The target was a MerR family transcriptional regulator from Actinomycetes: MPSATLNSDIDVRVKGEGGRVRIGEVARLSGLSVRQVRYYTDTGLLAADRLPNGYRDYAAGSAGRARRIHALFAVGLRLSDVRRLTPCIARDSTAMCPSARRALERQVEDLQRRIDRLKEAQEVILDRLEAR

The starting nanobody, numbered sequentially along its chain, was: QVQLVESGGGLVQSGDSLRLSCTASGRTSDIYEIGWYRQAPGKRRELVADITITGKTYYADSVKGRFTISRDNTKDTVYLQMNSLKPEDTAVYYCNAMLHGGVIFYWGKGTQVTVSS

Here is the predicted structure of the unmutated complex.
């Protein structure tokens, strides 16, 4: 059976050498769907080698990188933001790189602006409901 | 917010063709990928096919060569052409949109496809 459990791209499990894995295993280890991992690969955020048979081969640590990529999207960063952070994401470092910190700080400011706008809209409605 | 509306399901005979449509409306500019899932009674929902905004396609092994997914970006519509239908293709087919790097998903209500022998 050449197929992986979660994806029609054939994920033939070659016995591990130096921790190389297929997309199905990356998805399993990261807790993400194959669809999500494929998206990160296709957009260049997650590195993979394409084997002669068309399958993709991922380095050890790719599940951790996929989780970090997902977390950046989860807090609202756009693809362009996440792409600029790719060198930082590829590291197996616990330290936050300066560009990631700056991107997250900008995201906090943007979220605060959105909260303020929603509060203003809420106050306008409440004022109108109280008007006589 | 994104709404997805499927159409084109029905009852057909083995060997027939059927074309499903999924139209997205609302804030559709952030959609990266639209796909079709199906769920047969007693089975888990499975991915059938999907297509990205750049036109890359993916198919489950069980439908390769028989099904074709395509997209009309001007109408935010995705089509699933299903040829050489088999009784095992009988299922409710759901449209699904993936946004924000796979953080947000929207589902349609589904359309029934029934293939009689």
């Amino acid at each position: 059976m050449p197929s992986a459990t979660l994806n029609s791209d054939i994920d033939v499990r070659v016995k591990g050498e130096g921790g190389r894995v297929r997309i199905g295993e990356v998805a399993r280890l990261s807790g993400l769907s194959v669809r999500q991992v494929r998206y990160y690969t296709d957009t260049g955020l997650l590195a993979a080698d394409r084997l002669p048979n068309g399958y993709r081969d991922y380095a050890a640590g790719s599940a951790g990188r996929a989780r970090r990529i997902h977390a950046l999207f989860a807090v609202g960063l756009r693809l362009s933001d996440v792409r600029r952070l790719t060198p930082c994401i590829a590291r197996d470092s616990t330290a936050m790189c300066p560009s990631a910190r700056r991107a997250l700080e900008r995201q906090v400011e943007d979220l605060q602006r959105r909260i303020d706008r929603l509060k203003e809209a809420q106050e306008v409605i409440l004022d109108r409901l109280e008007a006589r | 917010q994104v709404q997805l509306v499927e159409s084109g399901g029905g009852l057909v005979q083995s060997g027939d063709s059927l074309r499903l449509s999924c139209t997205a409306s609302g804030r559709t500019s952030d959609i990266y990928e639209i796909g079709w899932y199906r769920q047969a009674p007693g089975k888990r929902r499975e991915l059938v096919a999907d297509i990205t905004i750049t036109g890359k396609t993916y198919y489950a092994d069980s439908v390769k060569g028989r099904f074709t997914i395509s997209r009309d970006n001007t109408k935010d519509t995705v089509y699933l052409q299903m040829n050489s239908l088999k009784p095992e293709d009988t299922a409710v087919y759901y449209c699904n949109a993936m946004l924000h790097g796979g953080v947000i998903f929207y589902w349609g209500k589904g359309t029934q496809v029934t293939v009689s022998s």

Nothing was measured experimentally, and all structures and effects on binding are computational predictions.

Round 1 introduced Glu33→Asp + Tyr58→His in the binder's CDR1 and CDR2, and predicted affinity rose sharply. The starting nanobody had no reliable placement on the target. Now Asp33 formed a salt bridge and a backbone hydrogen bond with target Arg35, while His58 lay against target Arg38. The smaller side chains may have accommodated these arginines better. Both edits were kept.

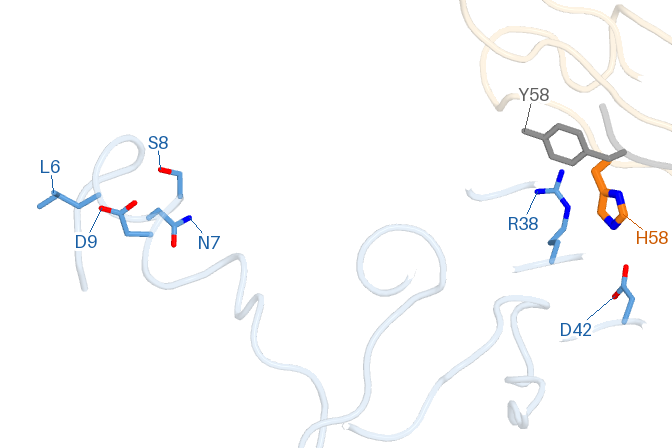
Tyr58→His, with the old side chain gray, the new one orange and target residues, including Arg38 and Asp42, blue. Each close-up shows one of several predicted models, with close polar atoms joined by dashes; the discussion ignores those that don't recur across predictions.

In round 2, Asp30→Glu + Val103→Ala was predicted to stabilize the complex. CDR1 position 30 made no lasting contact in either form. In CDR3, alanine kept valine's contact with target Phe73 but not Ala74. Elsewhere, binder Asp50 and Met98 settled against target Arg35 and Gln36, respectively, possibly explaining the gain. This became the running best.

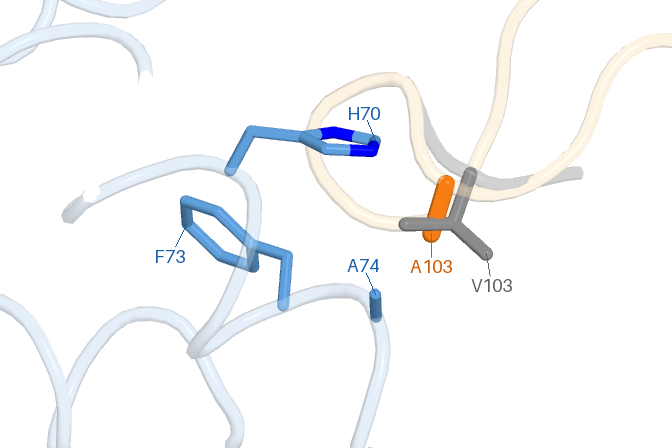
Val103→Ala beside target His70, Phe73 and Ala74.

Round 3, His58→Trp + His100→Phe + Gly102→Ser, was predicted to be strongly deleterious. His58 had hydrogen-bonded to target Arg38; in CDR3, His100 had grazed target Phe73 and Gly102 had made a backbone hydrogen bond to target Gln36. The variant could not be placed reliably, and no single edit could be blamed.

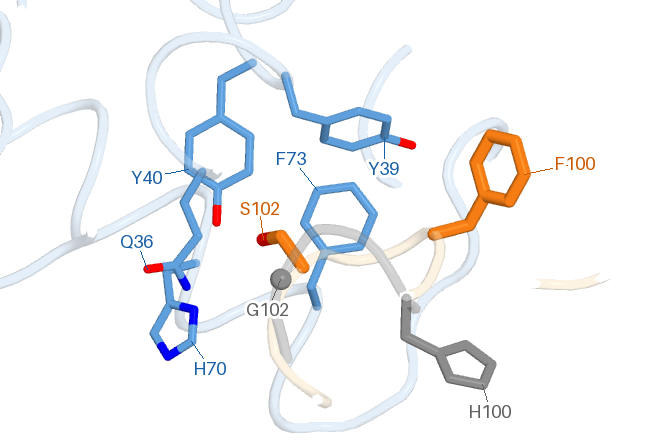
His100→Phe and Gly102→Ser, overlaid on the earlier pose, near target Gln36, Tyr39 and Phe73.

With the CDR3 edits Asn96→Tyr + Phe105→Asp in round 4, predicted affinity fell steeply. Asn96 had hydrogen-bonded to target Arg35, and Phe105 had rested on target Gln36. No dependable binding mode remained, perhaps because tyrosine crowded the arginine or aspartate could not replace an aromatic surface.

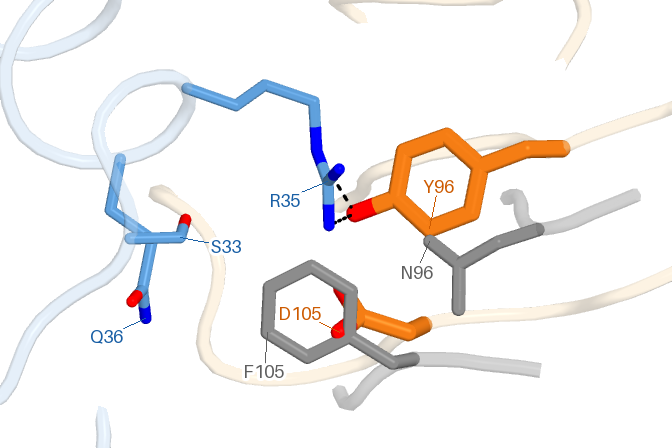
Asn96→Tyr + Phe105→Asp near target Ser33, Arg35 and Gln36.

Round 5 tried the reversions Asp33→Glu + His58→Tyr, which were predicted to destabilize the complex greatly. Glu33 formed salt bridges with both target Arg35 and Arg38, but the backbone hydrogen bonds from binder positions 33 and 96 to Arg35 disappeared. Tyr58 touched Arg38 without histidine's hydrogen bond. Extra charge pairing apparently could not make up for the lost hydrogen bonding.

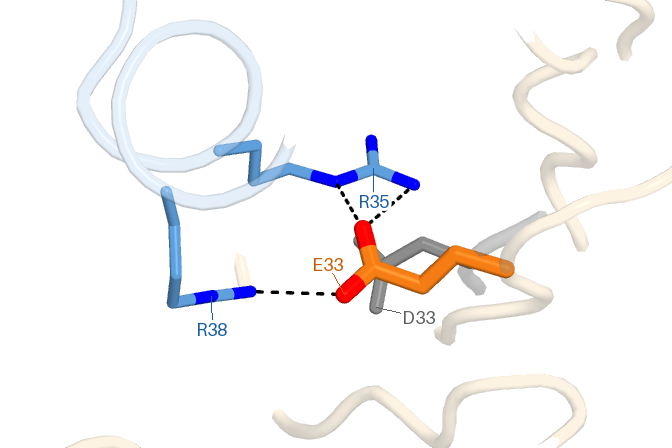
Asp33→Glu with target Arg35 and Arg38.

Ile53→Asn + Lys56→Arg + Ala103→Val increased predicted affinity in round 6. In CDR2, position 53 had no persistent contact before or after, and binder Arg56, like the lysine, paired with target Asp42 while lying near the like-charged target Arg56. Val103 regained target Ala74 alongside Phe73. That hydrophobic contact may have helped, although round 2 had improved while losing it. All three edits entered the running best.

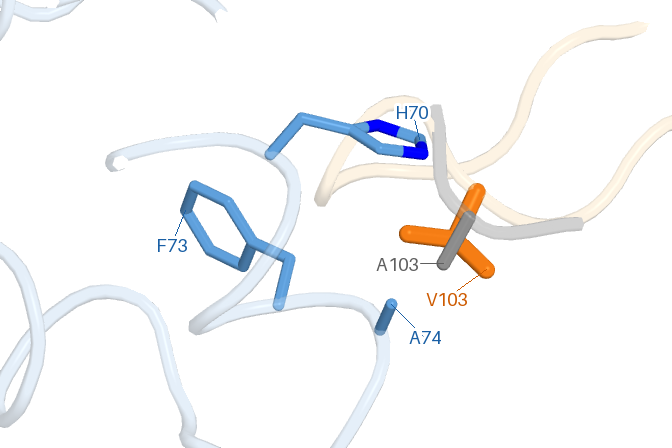
Ala103→Val beside target His70, Phe73 and Ala74.

Round 7 combined Tyr32→Leu + Asp33→Thr + Asn96→Trp, and predicted affinity decreased sharply. In CDR1, Tyr32 had lain against target Tyr39 and hydrogen-bonded to target Asp42, while Asp33 and Asn96 had both held target Arg35. With these polar groups replaced together, the model found no convincing arrangement.

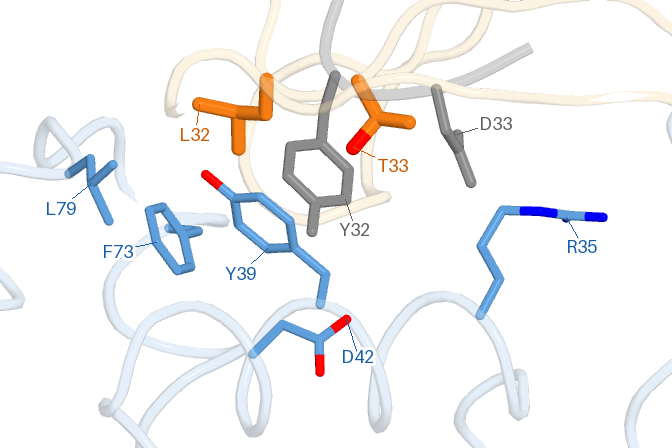
Tyr32→Leu and Asp33→Thr near target Arg35, Tyr39 and Asp42.

In round 8, Arg56→Lys + Gly102→Leu was predicted to be highly deleterious. Leu102 kept the backbone bond to target Gln36 and reached target Tyr39, but neighbouring Gly101 lost its backbone bond to target Tyr40, suggesting a disturbed loop. Lys56 lacked the salt bridge to target Asp42, although lysine had formed it in an earlier design.

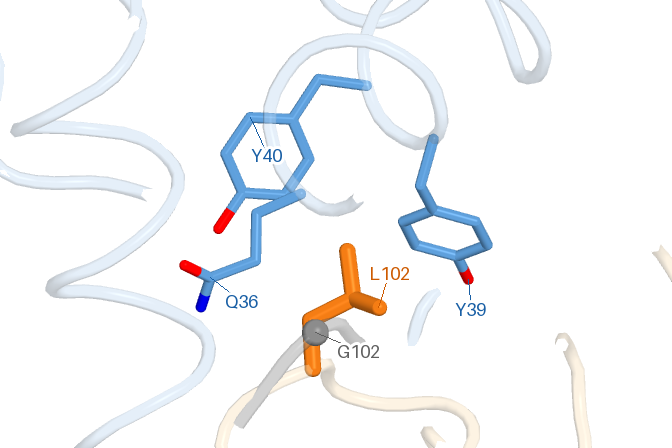
Gly102→Leu among target Gln36, Tyr39 and Tyr40.

Ala97→Gln + Val103→Tyr + Phe105→Leu, all in CDR3, was predicted to destabilize the complex severely in round 9. Ala97 had only brushed target Arg35, Val103 had sat against target Phe73 and Ala74, and Phe105 against target Gln36. The variant had no trustworthy pose; added bulk at 97 or 103, or loss of the ring at 105, could have been responsible.

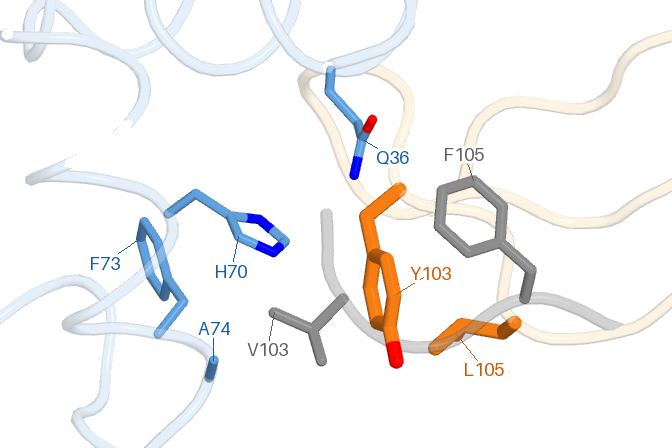
Val103→Tyr and Phe105→Leu, superposed on the earlier pose, with target Gln36, Phe73 and Ala74.

Round 10 made Tyr32→Phe + His100→Tyr, and predicted affinity fell markedly. Phe32 contacted target Tyr39 and Phe73 but had no hydroxyl to bond with target Asp42, and position 100 remained peripheral. Binder Gly101 also lost its backbone bond to target Tyr39. The new packing seemed a poor exchange for these polar contacts.

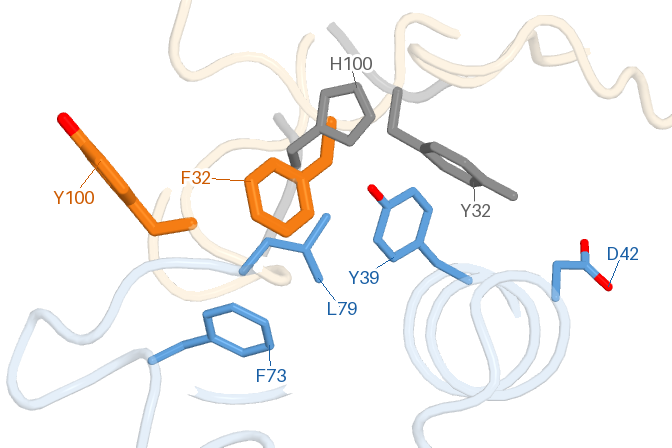
Tyr32→Phe + His100→Tyr near target Tyr39, Asp42 and Phe73.

Asp33→Ser + Phe105→Tyr, in round 11, was predicted to be neutral. Serine replaced the salt bridge to target Arg35 with hydrogen bonds, and binder Asp50 took up charge pairing with that arginine, a plausible compensation. Tyr105 only skimmed target Gln36, where phenylalanine had packed. The running best was unchanged.

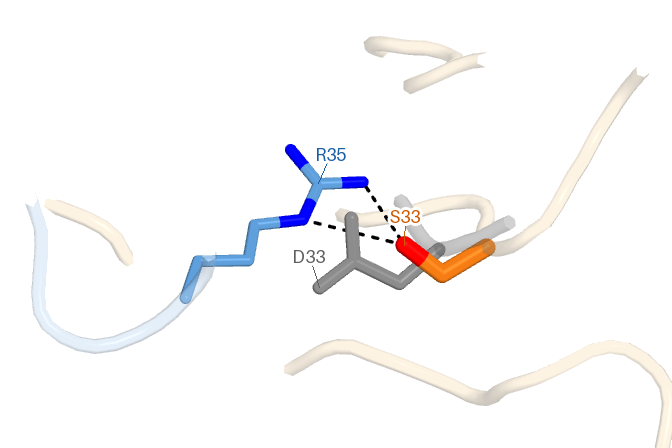
Asp33→Ser beside target Arg35.

In round 12, Asp50→Gln + Gly102→Ser produced a large decrease in predicted affinity. Asp50, in CDR2, had lain against target Arg35 and formed a salt bridge with target Arg38, which neutral glutamine cannot do. Serine may also have constrained the backbone that bonded to target Gln36. As in round 3, which shared that edit, no reliable pose emerged.

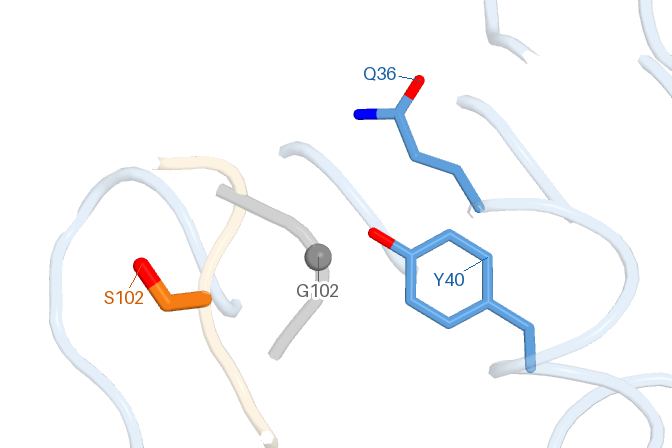
Gly102→Ser, overlaid on the earlier pose, with target Gln36 and Tyr40.

Round 13, Arg56→Asn + Ala97→Tyr, was predicted to be strongly deleterious. The shorter, uncharged Asn56 scarcely reached target Asp42, and Tyr97 made no stable contact. Binder His100 gained contacts with target Phe73 and Gly76, but these apparently did not offset the lost salt bridge and the lost bond from binder Gly101 to target Tyr39.

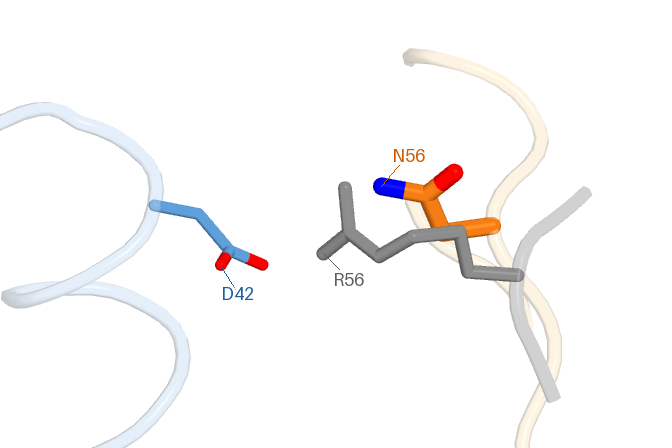
Binder Arg56→Asn beside target Asp42.

With Tyr32→Val + Val103→Lys in round 14, predicted affinity fell. Val32 still touched target Tyr39, and Lys103 still touched target Phe73 and Ala74. However, the hydrogen bonds from binder position 32 to target Asp42 and from Gly101 to target Tyr39 were gone, and placing a charge on a nonpolar patch may have added a cost.

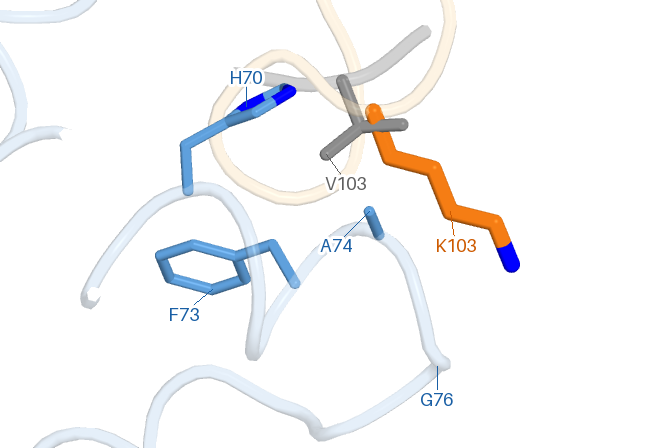
Val103→Lys near target His70, Phe73, Ala74 and Gly76.

Round 15 tested Arg56→Trp + Gly102→Pro, which was predicted to destabilize the complex greatly. Tryptophan gave up the salt bridge to target Asp42. Proline, which restricts the backbone and lacks an amide hydrogen, lost the bond to target Gln36. The binder shifted, leaving both new residues with only glancing contacts.

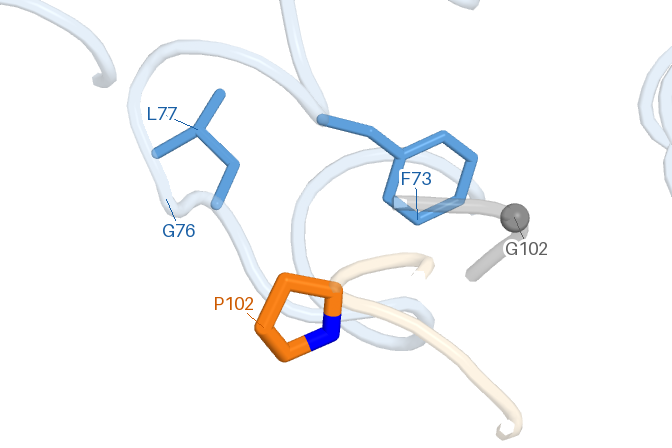
Gly102→Pro, with the old binder overlaid on the new pose, near target Phe73, Gly76 and Leu77.

In round 16, Gly35→Ser + Asp50→Ser decreased predicted affinity. Binder Ser35, in CDR1, hydrogen-bonded to target Arg35, which glycine had hardly touched. Ser50, however, lost both the packing against Arg35 and the salt bridge to target Arg38, which probably outweighed the new bond.

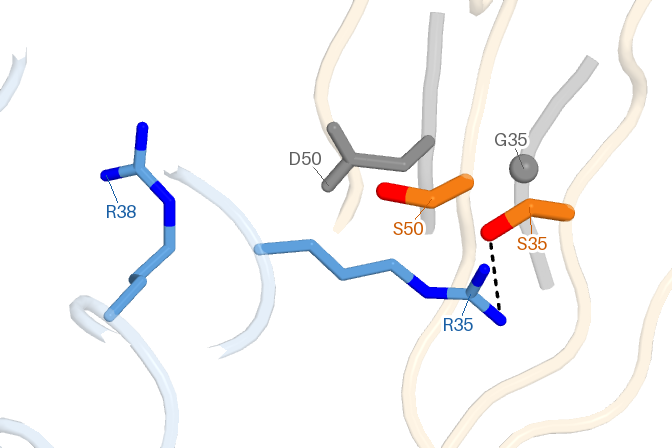
Gly35→Ser + Asp50→Ser with target Arg35 and Arg38.

The best design overall came from round 6 and carried Asp30→Glu + Glu33→Asp + Ile53→Asn + Lys56→Arg + Tyr58→His. It had a confidently modelled interface and far higher predicted affinity than the start. Its sequence was: QVQLVESGGGLVQSGDSLRLSCTASGRTSEIYDIGWYRQAPGKRRELVADITNTGRTHYADSVKGRFTISRDNTKDTVYLQMNSLKPEDTAVYYCNAMLHGGVIFYWGKGTQVTVSS

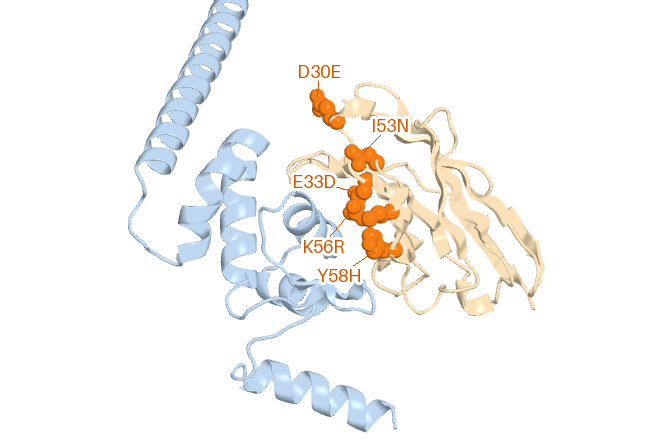
The final complex, with the target pale blue, the binder pale orange and side chains that differ from the start as orange spheres.

The predictions favored a binder that surrounded target Arg35 and Arg38 with compact acidic and polar side chains. Asp33, Asn96 and framework Tyr37 bonded to Arg35, with framework Leu47 packed alongside, while Asp50 and His58 held Arg38. Serine at 33 was tolerated in a variant where Asp50 paired with Arg35. Target Asp42 was best served by the hydroxyl of binder Tyr32 and a long, positive side chain at binder position 56.

In CDR3, the predictions favored Gly101 and Gly102 for backbone bonds to target Gln36, Tyr39 and Tyr40, nonpolar Met98 and Phe105 against that same helical stretch, and a small hydrophobic residue at 103 facing target Phe73 and Ala74. They argued against bulky residues at 96 or 97, replacing Gly102, removing the charge at 50 or 56, losing the Tyr32 hydroxyl, larger rings at 58, and large or charged residues at 103. Because every round combined edits, these preferences for individual positions remained inferences.